The target is the small subunit of ribulose bisphosphate carboxylase from Cyanophyceae.

Target sequence: MKRKACLLLATIQLSPEVVEQLQQLLSTGYHIGIEYADRRRFRTSSWKSAQSITASAQSDAIETVSAILSEHSGEYVRIIGIDPKAKRRVVEKIIQRPAS

Starting nanobody, numbered sequentially rather than by an antibody scheme: QVQLVESGGGLVQAGGSLRLSCAASGSISSIEAMGWYRQAPGKQRELVAAISNDGTTQYADSVKGRFTISRGNAKNTVYLQMNSLSVEDTAVYYCAALLREYDASLRRNVYRFYWGQGTQVTVSS

Computed backbone of the complex, before any changes:
């Protein structure tokens, strides 16, 4: 009950496009990487890796992304979809940009 | 599956008020939260206000103190009272319902968003 209520609140706070993208990746069986960059690193395409999502549950993905967005407020953050068989990046989507 | 019907949008002068309404039909017992999101041109859809089944409310910082979300007596209707409107509030406002539904490919229940068609709110200076 308490865990479900926290997940509900986190889901509401995320952008719907982010929630839908995470769900699509999980349903397809892709692994999810998360990367971040400050303004300088973004300009030079020099992204750093954050925690990967290794579980297949929507709850783990939402909680992890929410935590990373908070930890890296004011930075660019992107989701990476990875085909585990080909070991290729098949989706890259920026989900947070610094305020202008 | 739910259907959402919005009403109450329109043109209003800055400082004015509007009240949005949204009614859900269909699988309403699966709804765990309802609310309002908005999208201005060139921007992503963002949370405005939401109310969960237990009555918990959430608001975007930009609308706190000006907007109030409430639920009708039946849990399938939500209202958004928008006061002290400014030009920055101009957007298409979407009613949303967040359902918990079974996903066969994951063999788990997941949250899914369902959307109304949107109603335009335009605030003139």
């Amino acid at each position: 009950m308490k865990r479900k209520a926290c997940l509900l609140l986190a889901t509401i706070q995320l952008s719907p496009e982010v929630v839908e993208q995470l769900q699509q990746l999980l349903s397809t069986g892709y692994h999810i990487g998360i990367e971040y960059a400050d303004r300088r690193r973004f300009r030079t395409s020099s992204w750093k890796s954050a925690q990967s999502i290794t579980a297949s549950a929507q709850s783990d993905a939402i909680e992890t992304v929410s935590a990373i967005l908070s930890e890296h407020s004011g930075e660019y953050v992107r989701i990476i979809g990875i085909d585990p068989k080909a070991k290729r990046r098949v989706v890259e989507k920026i989900i947070q940009r610094p305020a202008s | 599956q739910v259907q959402l019907v919005e009403s109450g949008g329109g043109l209003v002068q800055a400082g004015g008020s509007l009240r949005l309404s949204c009614a859900a039909s269909g699988s309403i017992s699966s709804i765990e939260a309802m609310g309002w999101y908005r999208q201005a041109p060139g921007k992503q859809r963002e949370l405005v206000a939401a109310i969960s089944n237990d009555g918990t409310t959430q608001y975007a910082d930009s609308v706190k103190g000006r907007f109030t979300i409430s639920r009708g007596n039946a849990k399938n209707t939500v209202y958004l009272q928008m006061n002290s409107l400014s030009v920055e509030d101009t957007a298409v406002y979407y009613c949303a319902a967040l359902l918990r539904e079974y996903d066969a490919s994951l063999r788990r229940n997941v949250y899914r968003f369902y959307w109304g068609q949107g109603t335009q709110v335009t605030v003139s200076s």

All structures and effects on binding described here are computed predictions, not measurements.

## Mutant 1: L106T

The swap L106T, in the binder's CDR3 loop, is predicted to be beneficial. Leu106 rests against target Leu26 and Ser27. The smaller Thr106 keeps only the Leu26 contact, while binder Ser105 takes over at Ser27. A short, partly polar side chain may let the loop settle more easily against this end of the target helix. This mutant becomes the parent, the design on which further swaps are made.

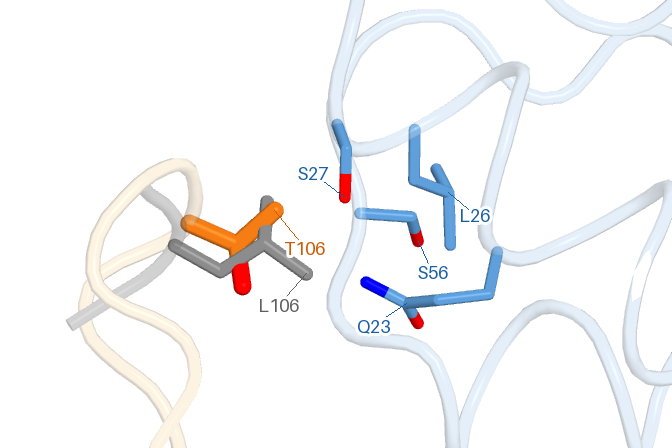
L106T near target Leu26 and Ser27, with the old side chain in gray, the new one in orange and target residues in blue. Here and below, any dashes link polar atoms that lie close in one sampled model; some don't hold up in repeat predictions, and the text doesn't count them.

## Mutant 2: D103Y/Y111R/F113Y

The CDR3 combination D103Y/Y111R/F113Y ranks far worse than the parent. In the parent, Asp103 hydrogen-bonds to target Gln23 and Ser27, and Phe113 covers target Pro16 and Val19. Binder Tyr111 lies against target Leu7, Leu8 and Thr11, with a backbone hydrogen bond to target Gln58. The mutant cannot be placed reliably on the target. A charge beside the two leucines is a plausible cause, but the three swaps cannot be separated here.

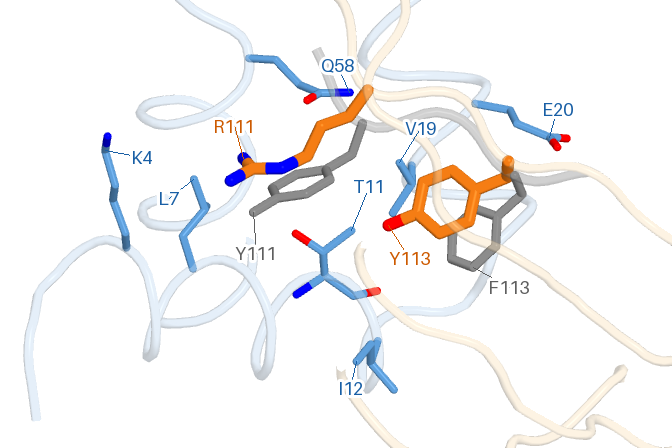
Y111R and F113Y laid onto the parent's pose, near target Leu7, Thr11 and Val19.

## Mutant 3: A50W/R108Y/Y111Q

With A50W/R108Y/Y111Q, the predicted effect is strongly negative. The parent's Ala50, in CDR2, touches target Ile12, and its Arg108, in CDR3, touches target Ala57. No trustworthy arrangement emerges for the mutant. Tryptophan could crowd Ile12, and glutamine could be too polar to replace Tyr111, though neither idea is tested alone.

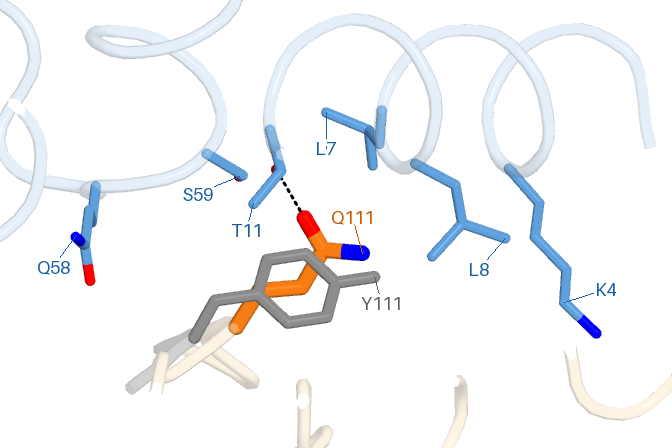
Y111Q beside target Leu7, Leu8, Thr11 and Gln58.

## Mutant 4: Q58M

In CDR2, Q58M is predicted to be neutral. Binder Gln58 leans on target Leu9 and Ile12, and methionine keeps both while also reaching Gln13. Meanwhile, framework Tyr37 loses its hydrogen bond to the backbone of target Ile12. The gain and loss may cancel, and the parent stays as it is.

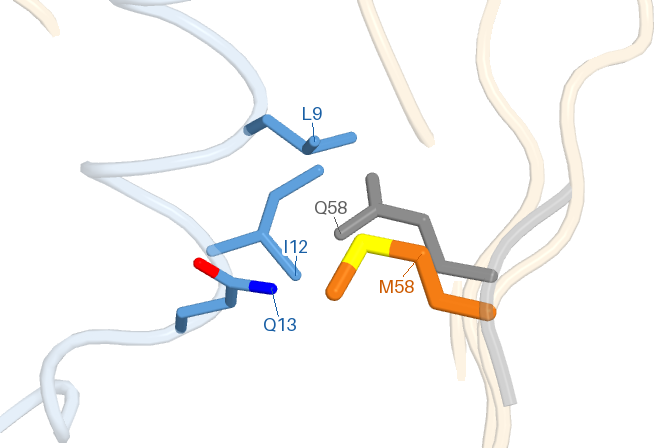
Q58M with target Leu9, Ile12 and Gln13.

## Mutant 5: Y111P

Y111P scores far below the parent, and its placement on the target is uncertain. Proline has little reach toward target Leu7, Leu8 and Thr11, which the tyrosine covers. It also restricts the backbone and lacks an amide hydrogen, so it may disrupt the backbone hydrogen bond to target Gln58. One swap at this position is enough to undo the modelled interface.

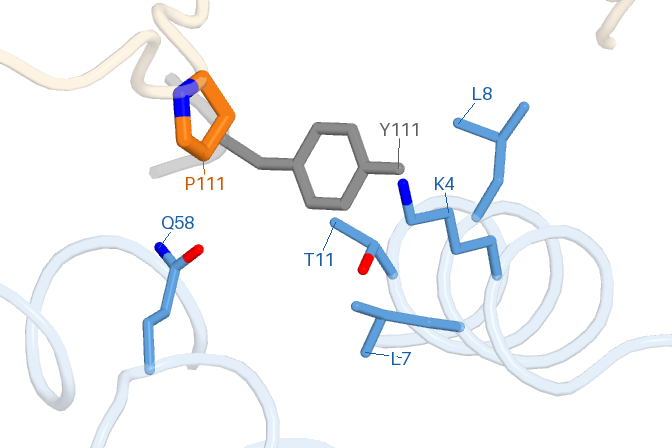
Y111P superimposed on the parent's pose, by target Leu7, Leu8, Thr11 and Gln58.

## Mutant 6: Y111L

Y111L ranks better than the parent. Leu111 preserves the contacts with target Leu7, Leu8 and Thr11, along with the backbone hydrogen bond to target Gln58. This suggests that the patch needs hydrophobic bulk but no aromatic ring. Elsewhere, framework Gln44 now meets target Glu17, and binder Asp103 loses its bond to target Gln23. The swap is carried forward alongside L106T.

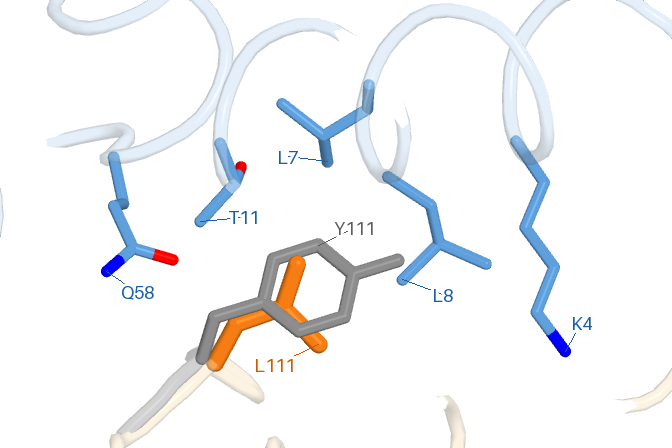
Y111L among target Leu7, Leu8, Thr11 and Gln58.

## Mutant 7: V110F/R112K/F113Y

For V110F/R112K/F113Y, all in CDR3, the predicted effect is positive. Phe110 offers a larger surface to target Gln23 and Gln58, the same partners that valine has. Arg112 only grazes target Gln23, and Lys112 makes no lasting contact. Tyr113 stays on target Pro16 and Val19 but gives up the Thr11 contact that Phe113 has in this parent.

The polar contacts shift too. Framework Arg45 forms a salt bridge with target Glu17 as binder Gln44 leaves it. Binder Asp103 regains its bond to target Gln23, and binder Ser105 trades packing against target Ser27 for a hydrogen bond to its backbone. Binder Tyr37 loses its bond to target Ile12. No single swap can be credited, and all three enter the new parent.

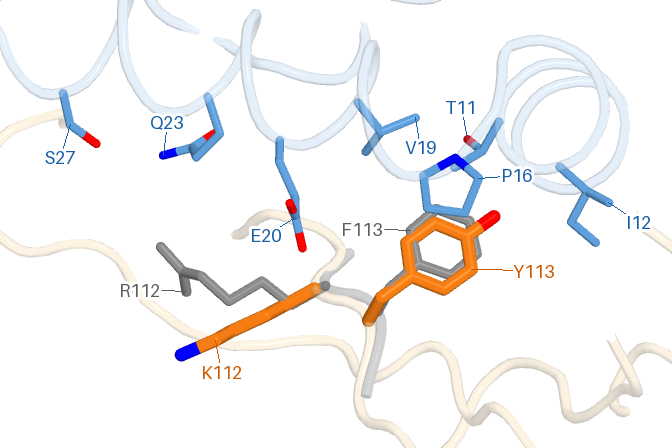
F113Y and R112K near target Pro16, Val19 and Gln23.

## Mutant 8: Y113L

Y113L is predicted to be strongly deleterious. The binder adopts a different orientation, with Leu113 against target Ile12 instead of Pro16 and Val19. Aromatic rings often stack well on proline, and losing that flat face may be what releases the original arrangement.

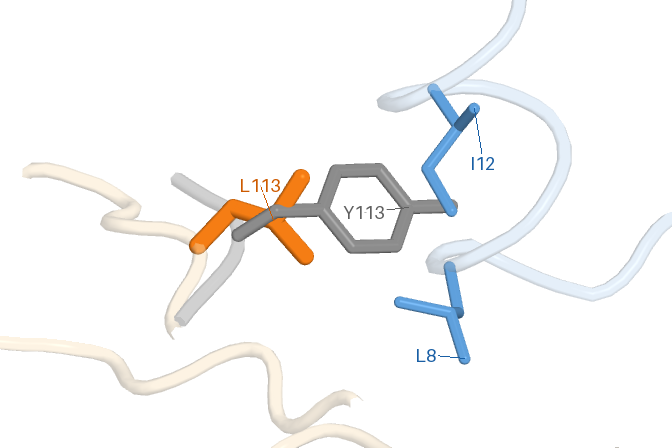
Y113L by target Leu8 and Ile12, with the parent laid onto the new pose.

## Mutant 9: F110T

The F110T mutant scores below the parent. Thr110 still touches target Gln23 and Gln58, but presumably covers them less fully than the ring does. Binder Ser105 falls back from hydrogen bonding to simple contact with target Ser27. A new hydrogen bond from binder Gln58 to target Gln13 apparently does not compensate, so Phe110 stays.

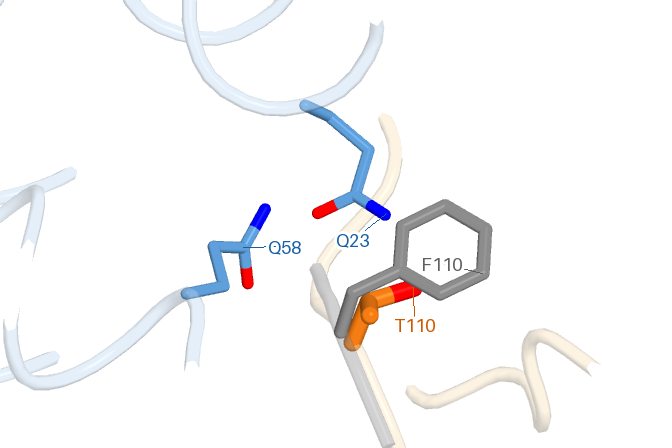
F110T with target Gln23 and Gln58.

## Mutant 10: S105H

S105H, in CDR3, ranks level with the parent. Serine's hydrogen bond to the backbone of target Ser27 gives way to histidine resting against the same residue. That bond seems replaceable, but the swap offers no advantage and is not kept.

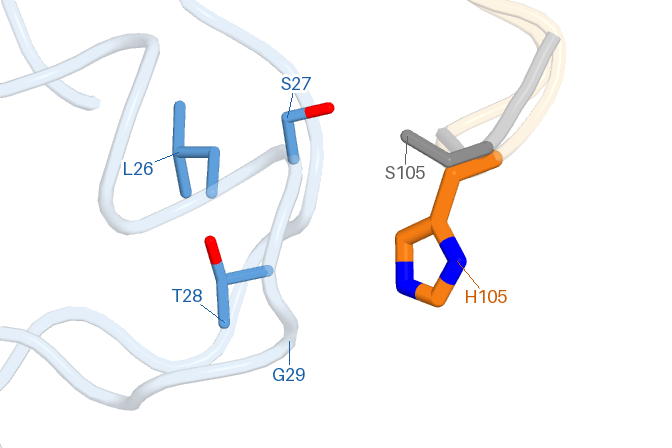
S105H beside target Leu26, Ser27, Thr28 and Gly29.

## Mutant 11: S52T/Q58E/S105R

Together, S52T/Q58E/S105R are predicted to be neutral. In CDR2, Ser52 only brushes target Leu8 and Ile12, whereas Thr52 sits against Leu8. Binder Glu58 hydrogen-bonds to target Gln13 but drops the contacts with Leu9 and Ile12, and binder Thr56 picks up Leu9. Arg105 lies against target Ser27 without serine's hydrogen bond. The contacts appear to be redistributed without net gain, and the parent is retained.

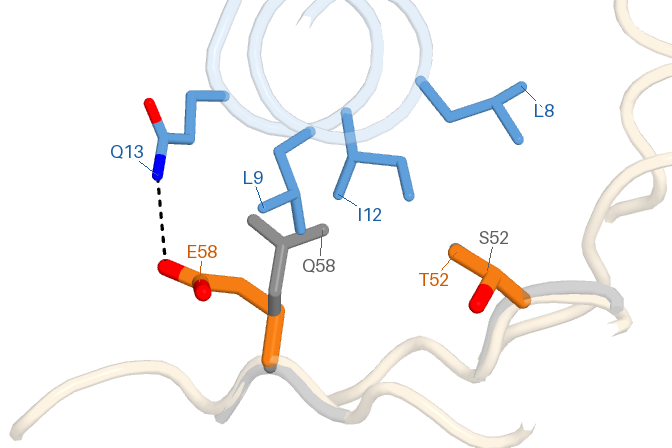
Q58E and S52T near target Leu8, Leu9, Ile12 and Gln13.

## Mutant 12: D103S

D103S scores about the same as the parent. Ser103 loses aspartate's hydrogen bonds to target Gln23 and Ser27 and hardly reaches Gln23. Binder Ser105 and Thr106 both gain packing against Ser27, which may offset the loss. Exposed hydrogen bonds also often add little, because water competes for them. The parent keeps Asp103.

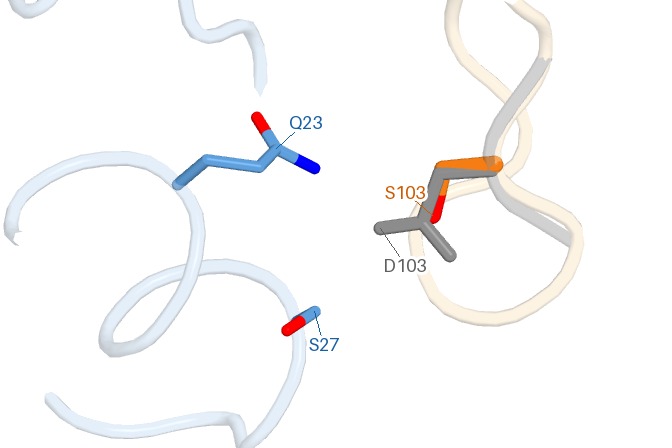
D103S with target Gln23 and Ser27.

## Mutant 13: Y113I

The predicted effect of Y113I is strongly negative. The binder again sits differently, and Ile113 meets target Leu8, Thr11 and Ile12 rather than Pro16 and Val19. Since leucine and isoleucine fare alike, hydrophobicity alone seems insufficient here, and the shape of the ring probably matters.

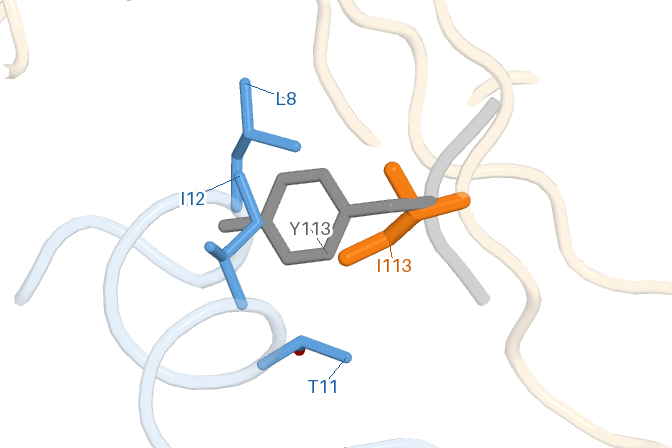
Y113I by target Leu8, Thr11 and Ile12, with the parent superimposed on the new pose.

## Mutant 14: A50G/D103I/R108A

A50G/D103I/R108A ranks far worse than the parent. Gly50 no longer holds target Ile12, Ala108 falls short of target Ala57, and Ile103 merely skims target Gln23, without aspartate's hydrogen bonds. The losses spread: binder Arg45 parts from target Glu17, binder Gln58 from Ile12, and binder Thr106 from Leu26. The interface appears to loosen broadly, though each swap's share is unknown.

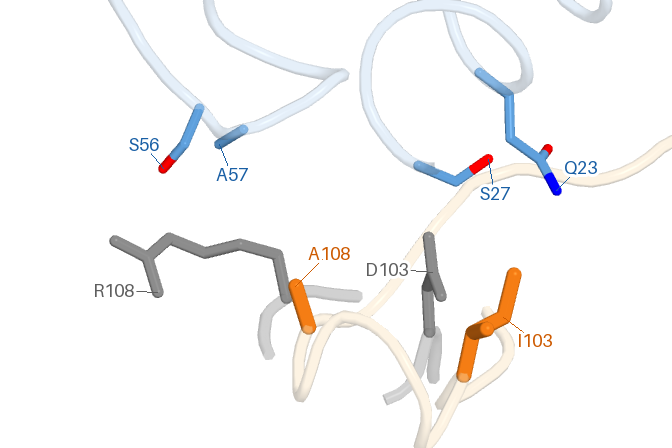
D103I and R108A near target Gln23, Ser27, Ser56 and Ala57.

## Mutant 15: D103T/L111P/Y113K

The combination D103T/L111P/Y113K is predicted to be highly deleterious, and it yields no dependable complex. Besides replacing the hydrogen-bonding Asp103, it removes the leucine from target Leu7, Leu8 and Thr11 and substitutes a charge for the ring over target Pro16 and Val19. The result fits the earlier single swaps at 111 and 113, but says little about Thr103.

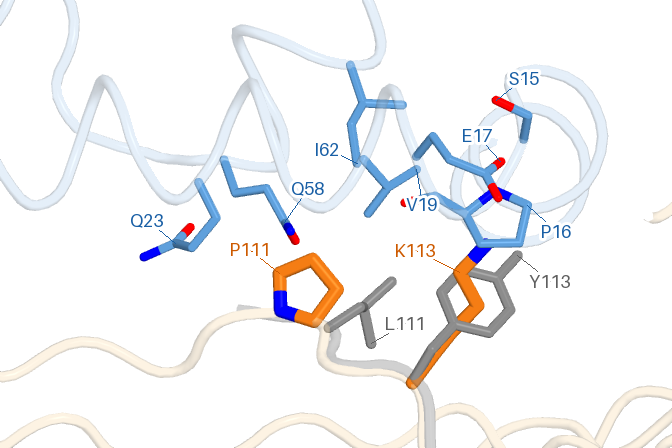
Y113K and L111P laid onto the parent's pose, near target Pro16, Val19 and Gln58.

## Mutant 16: L111R

L111R scores far below the parent, with no reliable placement on the target. Leu111 lies on a largely nonpolar patch formed by target Leu7, Leu8 and Thr11. Arginine would probably have to shed water there without a countercharge, and nearby target Lys4 could repel it. Arg111 may therefore have contributed to the outcome of mutant 2 as well.

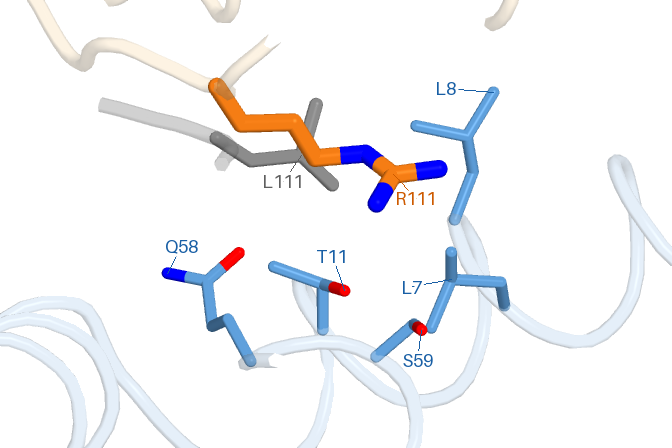
L111R overlaid on the parent's pose, beside target Leu7, Leu8, Thr11 and Gln58.

## Mutant 17: D103L

D103L ranks worse than the parent. Leu103 touches target Ser27, but its side chain cannot hydrogen-bond to that residue or to Gln23. Binder Ser105 also loses its bond to Ser27, and binder Thr106 leaves target Leu26. Because serine is tolerated at 103, the cost probably comes from nonpolar bulk unsettling the loop more than from losing aspartate's bonds.

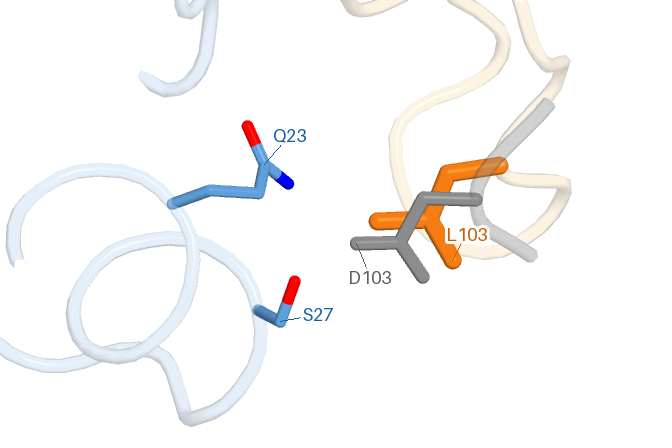
D103L beside target Gln23 and Ser27.

## The final design

The best design is mutant 7, which carries L106T/V110F/Y111L/R112K/F113Y. It ranks far better than the starting nanobody, and its interface is predicted with confidence.

Final sequence: QVQLVESGGGLVQAGGSLRLSCAASGSISSIEAMGWYRQAPGKQRELVAAISNDGTTQYADSVKGRFTISRGNAKNTVYLQMNSLSVEDTAVYYCAALLREYDASTRRNFLKYYWGQGTQVTVSS

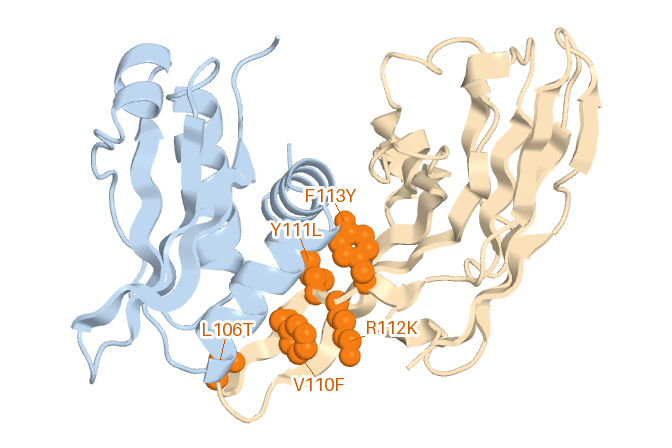
The final complex, with the target in pale blue, the binder in pale orange and side chains that differ from the start as orange spheres.

## What this target wants from a binder

The predictions favor a CDR3 that lays hydrophobic side chains on the target's helices. Binder position 111 does best with leucine against target Leu7, Leu8 and Thr11, and with a backbone able to hydrogen-bond to target Gln58. Position 113 favors an aromatic ring over target Pro16 and Val19. At 110, phenylalanine is preferred to threonine against target Gln23 and Gln58.

Around this core, the modelled binder covers target Ile12 with Leu47, Ala50 and Gln58, meets target Pro16 with Tyr37 and Trp115, and pairs Arg45 with target Glu17. Threonine is favored over leucine at binder position 106, and a small polar residue suits 103. Binder positions 58 and 105 tolerate the alternatives tried.

The predictions argue against proline or arginine at 111, branched aliphatic residues at 113, leucine at 103, and trimming 50 and 108 while making 103 nonpolar. They favor matching shape as well as polarity: leucine is predicted to help at 111 and to be strongly deleterious just two residues away.